The binder covers a surface made mostly of loops, along with parts of nearby helices, on a bacterial protein of the serine hydrolase family. It is a minibinder of 87 residues and meets that surface with two helices.

Target sequence: MGKQVYIIHGYGASPSNHWFPWLKEKLIADNHQVSVLHMPNSSDPKKEEWLKKLANKIKNLDNNAYFVAHSLGSITLLNYLEQLDPLPGFGGFILVSGFAERLSSLPSLDPFTVEKVDYQKIISATNSRAVIAAKDDYIVPFQLSENLSKQLDTSFYPVEKGGHFLEDDGFITFPLAYDILSNMIKTV

Starting binder: SMTPREIQRMRDEAIVIFVRKLLYGLREGLAKYQRLLARLRQEARENGADARLRAQIEDTEEEIEDTKAEIVNSQAHLAKLLARLAQ

Here is the predicted structure of the unmutated complex.
Amino acid sequence: MGKQVYIIHGYGASPSNHWFPWLKEKLIADNHQVSVLHMPNSSDPKKEEWLKKLANKIKNLDNNAYFVAHSLGSITLLNYLEQLDPLPGFGGFILVSGFAERLSSLPSLDPFTVEKVDYQKIISATNSRAVIAAKDDYIVPFQLSENLSKQLDTSFYPVEKGGHFLEDDGFITFPLAYDILSNMIKTV
Amino acid sequence: SMTPREIQRMRDEAIVIFVRKLLYGLREGLAKYQRLLARLRQEARENGADARLRAQIEDTEEEIEDTKAEIVNSQAHLAKLLARLAQ
Repeated sequence: MGKQVYIIHGYGASPSNHWFPWLKEKLIADNHQVSVLHMPNSSDPKKEEWLKKLANKIKNLDNNAYFVAHSLGSITLLNYLEQLDPLPGFGGFILVSGFAERLSSLPSLDPFTVEKVDYQKIISATNSRAVIAAKDDYIVPFQLSENLSKQLDTSFYPVEKGGHFLEDDGFITFPLAYDILSNMIKTV
Repeated sequence: SMTPREIQRMRDEAIVIFVRKLLYGLREGLAKYQRLLARLRQEARENGADARLRAQIEDTEEEIEDTKAEIVNSQAHLAKLLARLAQ
């Protein structure tokens, strides 16, 4: 049965960047519906505008909904899910280079991490949770993604070399992310 | 040593480069989506549109509007940066 997949990019990106188009094409070939969300003002992001975009685009949050979020998109997704009352059960998520703590290298993003996420609320809403992180990430220190994985009680997929998973880091395709997502969908 | 103002100026100069690269990608993406939309609409005229094709058309139309909005937003951001650097 086809699923609904949302892909959420990070700071300074758009839906046409990196591996997002490749992942969309792979999932469409598997007969899924895929939305790569175009986050507003991505070079000067505002937390409330990003949260509003998710609220407007995610129409039927249920057990058929899956998320793949990159970098800043990860904490945006978590903030969005936490604010729902009630939070319905949903299919699952993959957080790529995710963080929920302040990035000292990008202080303009501080507003996205000021509020503590209710991790248990999110854990209770889905059984399929994964974090992918690169040990050589030069934007989001690996430890922050590992901390997030522990707090969200996720499967954890560390890689030795991936940088920040940008096209300049060699990521026009992302088979690991596709394989993890496909396995989440199959196991349900 | 660099003053706080000199540090901010250097950051602004780096962001200008970053925003120009983003704008280039947005404009290239817009052209690609406009070509796709034209092909999908031609297919609908020639063969009729089932639910899959109608959804594809709507998705492509929405992406075009989002991309246009982000070009405008990025242009405004660039203008603010350049005005600040001109001071």

Every structure here is predicted, and each effect reflects a computed assessment of the interface rather than a measurement. Each round alters the reference, meaning the best design so far, and is compared with it.

## Round 1: E63R

E63, on the binder's second helix, hydrogen bonds to the target's H38. What happens when E63R reverses its charge?

The modelled interface deteriorates sharply. The arginine gives up that bond, lies against the target's P15 and bonds to the backbone of V36. It also comes close to the target's K24, and repulsion between these positive charges probably contributes to the loss.

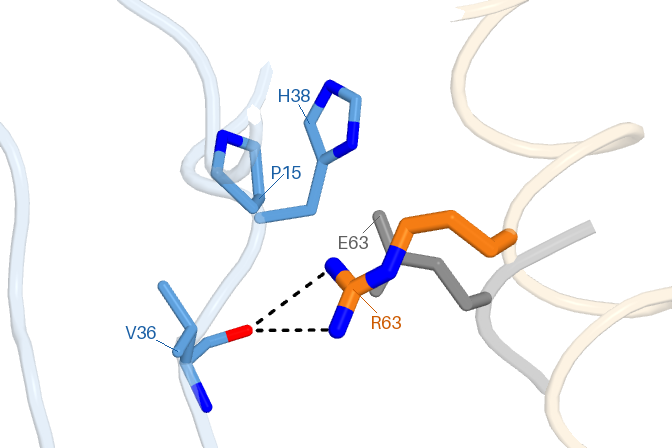
E63R with target residues P15, V36 and H38; in the close-ups, the old side chain is gray, the new one orange and the target blue. These views use one predicted model apiece and draw its polar contacts as dashes; a bond that most other predictions lack is treated as absent in the text.

## Round 2: E63H

E63H replaces the same glutamate, the partner of the target's H38, with a mostly neutral ring. How does this compare with the starting design?

The calculation favors it, and it becomes the reference. H63 rests on the target's P15, while the binder's E70 gains a hydrogen bond to the backbone of target S42. The bond from position 63 to H38 is evidently dispensable. Histidine may suit the spot because it covers the proline without bringing a full positive charge near K24.

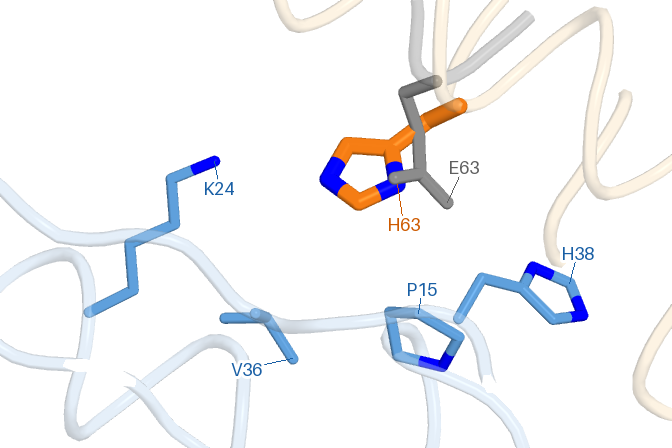
E63H with target residues P15, K24, V36 and H38.

## Round 3: L26Y

On the binder's first helix, L26 only grazes the target's S14 and H38. What does the larger side chain of L26Y do here?

It makes a much poorer predicted binder. Tyrosine does press against both residues, and it hydrogen bonds to the target's S42, so the contacts do not explain the result. Added contact alone does not guarantee a better design.

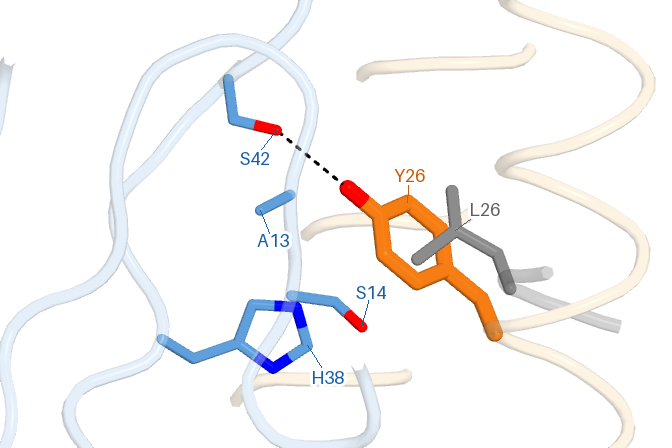
L26Y with target residues A13, S14, H38 and S42.

## Round 4: H77M

The binder's H77 lies against the target's S43 and D44 and hydrogen bonds to S43. How does the nonpolar chain of H77M fare?

It is strongly disfavored by the calculation. Methionine makes only glancing contact with either residue, and the hydrogen bond is gone. This polar stretch of loop appears to prefer a side chain that can both fit against it and bond to it.

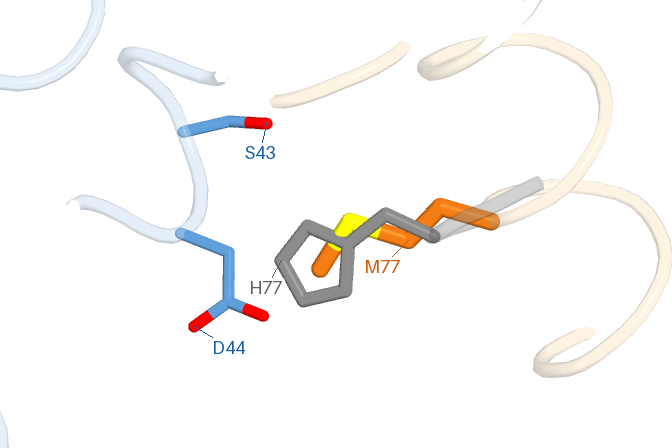
H77M with target residues S43 and D44.

## Round 5: E70V

The binder's E70 contacts the target's H38 and N41 and bonds to the backbone of N41 and S42. What follows when E70V puts a small hydrophobic group there?

The modelled interface deteriorates greatly, and the binder can no longer be placed with confidence. New contacts therefore cannot be read, but valine's side chain forms no hydrogen bonds and would probably leave the loop's backbone without a partner.

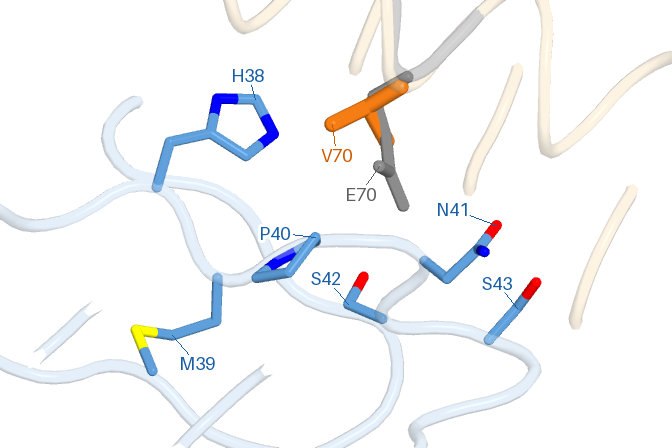
E70V, laid onto the earlier design's pose, with target residues H38 through S43.

## Round 6: E70N

E70N exchanges that same loop-bonding glutamate for a shorter, neutral amide. Which does the loop prefer?

The asparagine version is a better predicted binder and takes over as the reference. N70 hydrogen bonds to the target's H38 and to both the side chain and backbone of S42. Nearby, the binder's T67 settles against H38. An amide can donate and accept hydrogen bonds, which plausibly suits this mix of partners better than glutamate or valine does.

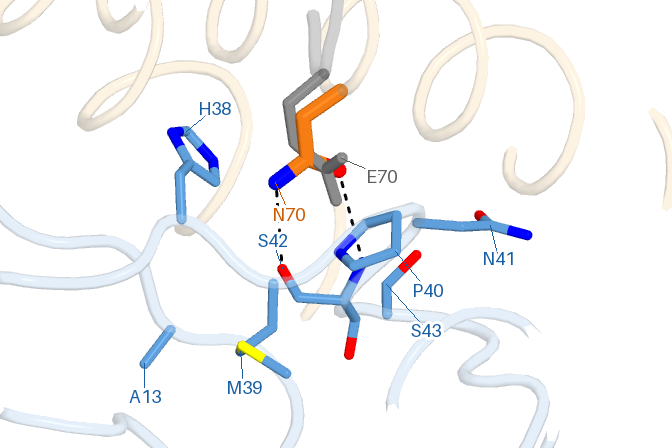
E70N with target residues A13 and H38 through S43.

## Round 7: L26M

The binder's L26 still sits just within reach of the target's S14 and H38. What is the effect of L26M, a flexible, unbranched replacement?

The calculation disfavors it heavily and finds no reliable placement for the binder. Since tyrosine also did badly, leucine may matter for its shape or for supporting the binder's own helices, though its faint target contacts cannot settle that.

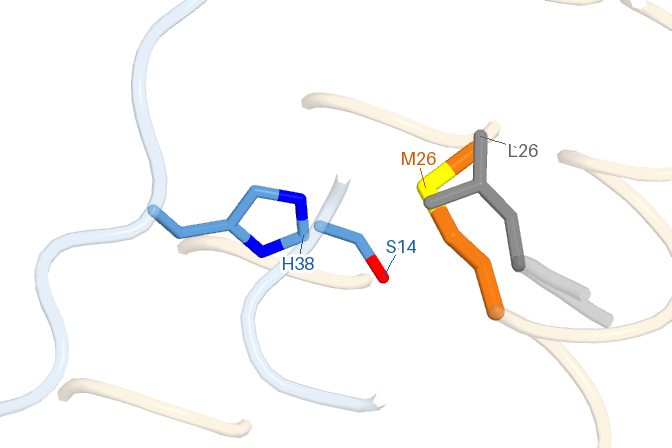
L26M with target residues S14 and H38.

## Round 8: E62M

The binder's E62 forms salt bridges with the target's K53 and K57 and lies along K57. How does E62M, similar in length but uncharged, perform?

The result is a far poorer predicted binder, with an uncertain position on the target. Methionine cannot pair with the lysines, so the negative charge is probably what makes glutamate valuable here.

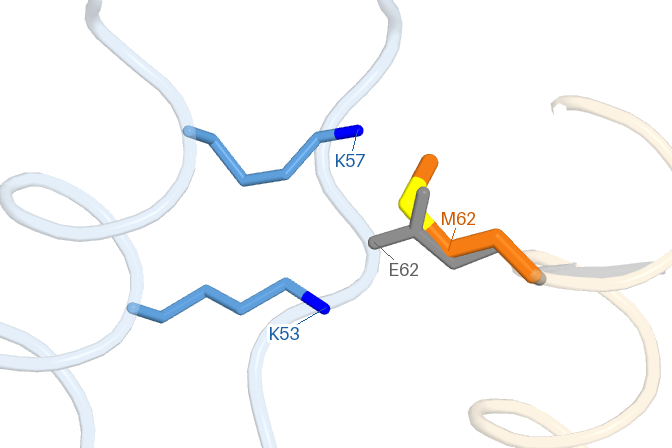
E62M, laid onto the earlier design's pose, with target residues K53 and K57.

## Round 9: N73S+S74A

The binder's N73 rests on the target's N41, and its neighbor S74 brushes S43. What comes of trimming both with N73S+S74A?

The modelled interface deteriorates badly. S73 still meets N41, and A74 lightly touches N41 and S43. Farther away, the binder's L22 loses contact with target G12 and A13, suggesting a subtly different seating. Neither change can be blamed individually.

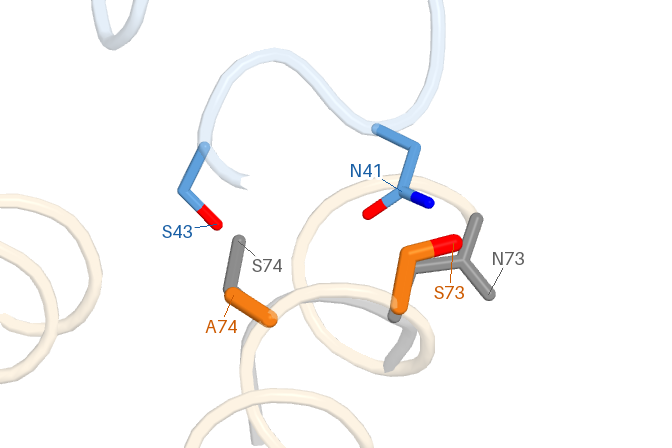
N73S+S74A with target residues N41 and S43.

## Round 10: L22M

On the first helix, the binder's L22 fits against the target's G12, A13 and S43. How does L22M sit in that space?

The calculation disfavors it. Methionine keeps G12 and S43 but misses A13, and the binder's H77 packs less well against S43. Branched leucine probably fills this spot between loops more snugly.

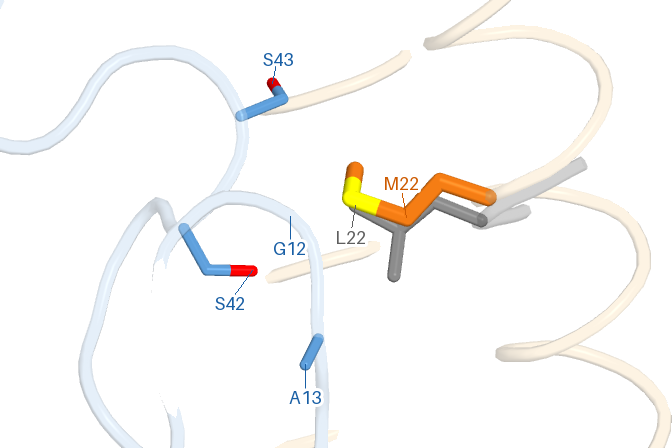
L22M with target residues G12, A13, S42 and S43.

## Round 11: D66H

The binder's D66 touches the target's H38 and forms a salt bridge with K53. What does a ring in its place, D66H, bring?

A large deterioration in the modelled interface follows. Histidine still touches H38, but the salt bridge disappears and the binder shifts, its first helix picking up target S105, L106 and Y138 while L22 leaves A13 and S43. The charge pair likely helps hold the binder in position.

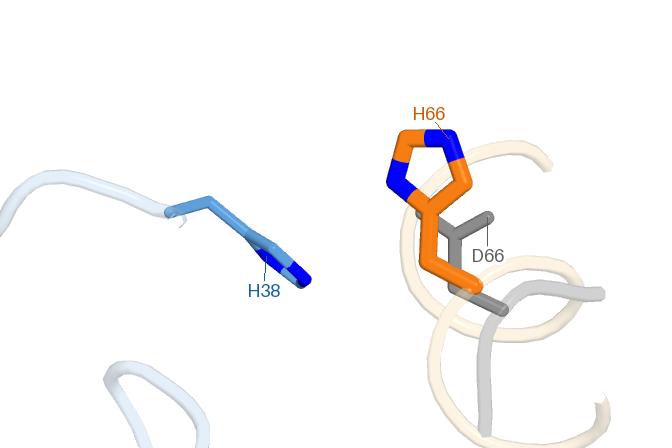
D66H with target residue H38, the old binder laid onto the new pose.

## Round 12: N73L

N73L swaps the binder's asparagine, which lies on the target's N41, for a nonpolar residue of similar size. Does polarity matter here?

It seems to, since the variant is a much poorer predicted binder. Leucine still meets N41, but the binder's L22 again loses G12 and A13. A hydrophobic group may sit awkwardly beside this polar loop, although the local contact reveals little.

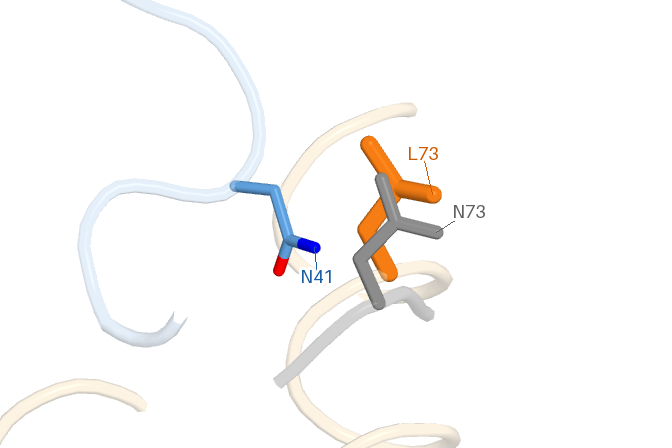
N73L with target residue N41.

## Round 13: D59N

The binder's D59 forms a salt bridge with the target's K24. How much difference does D59N make, keeping the shape and removing the charge?

The calculation disfavors it by a wide margin. N59 finds no lasting partner on the target. Because the two side chains are so alike in shape, the lost attraction to K24 is the likely cause.

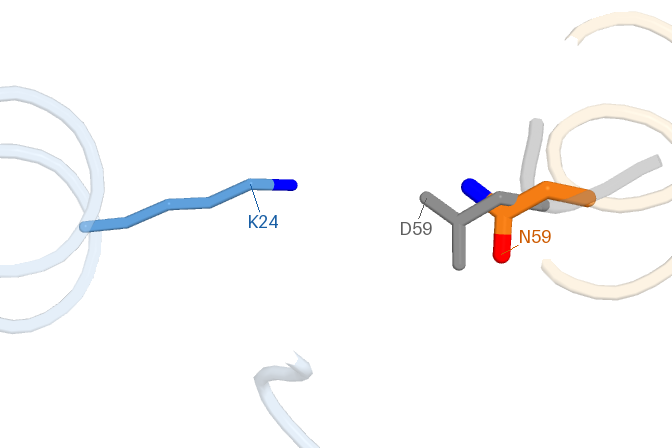
D59N with target residue K24.

## Round 14: F18L+H63F

The binder's F18 covers the target's Y11 and G12, while H63 rests on P15. How does the pair F18L+H63F fare?

The modelled interface deteriorates. L18 keeps Y11 and G12 and adds S43, and F63 stays on P15. However, the binder's N70 trades its bonds to S42 for bonds to the backbone of M39 and N41. That rearrangement may be the cost, but it cannot be assigned to either change.

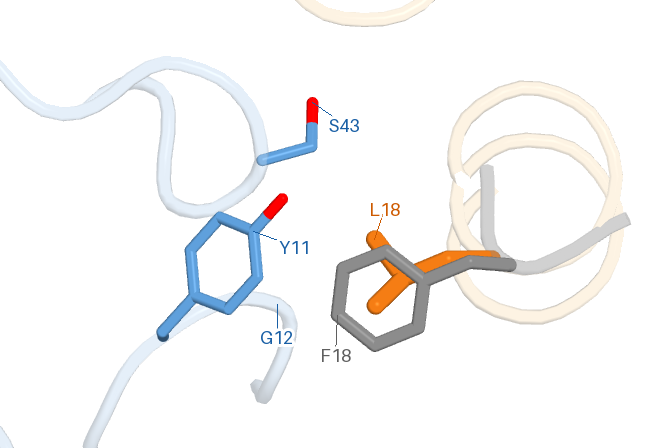
F18L with target residues Y11, G12 and S43.

## Round 15: F18M+N73D

F18M+N73D puts a flexible chain where the binder's F18 meets target Y11 and G12, and an acid where N73 meets N41. What is the combined effect?

This is a better predicted binder and becomes the reference. M18 keeps Y11 and G12 and reaches S43, D73 stays on N41, and the binder's R11 gains contact with target P107. Leucine at 18 also reached S43, with the same R11 contact, so these gains alone do not explain the outcome. Methionine may mold well to the loops while aspartate preserves asparagine's shape and polarity, but their contributions cannot be separated.

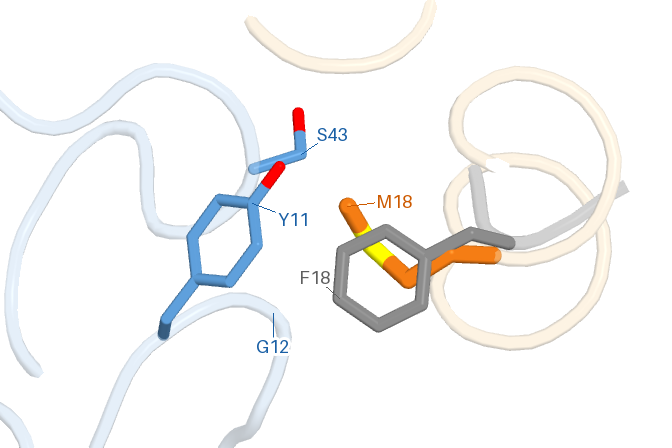
F18M with target residues Y11, G12 and S43.

## What the target wants

The best design overall carries F18M+E63H+E70N+N73D. Its interface is confidently modelled, and it is a far better predicted binder than the starting design.

Final binder: SMTPREIQRMRDEAIVIMVRKLLYGLREGLAKYQRLLARLRQEARENGADARLRAQIEDTEEHIEDTKANIVDSQAHLAKLLARLAQ

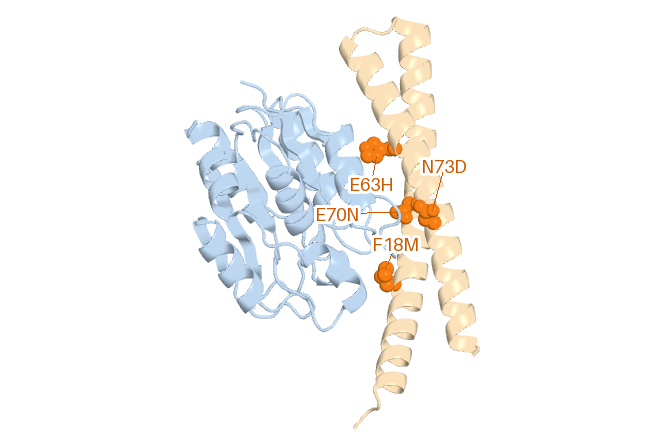
The final complex, with the target pale blue, the binder pale orange and the side chains that differ from the start as orange spheres.

The predictions favor acids at binder positions 59, 62 and 66, facing the target's K24, K53 and K57. Beside them, histidine at 63 covers P15. Along the target's loop from H38 to D44, they favor polar side chains: asparagine at 70 bonding to H38 and S42, histidine at 77 bonding to S43, and aspartate or asparagine at 73 against N41.

On the binder's first helix, the calculation prefers leucine at 22 and 26. Methionine at 18, tested only together with aspartate at 73, covers the target's Y11, G12 and S43. The binder's K21 pairs with target D168 and its R11 touches P107, though neither was varied.

The predictions argue against neutralizing the lysine-facing acids, placing a positive charge near K24, putting hydrophobic residues at 70, 73 or 77, and enlarging position 26 simply to gain contact.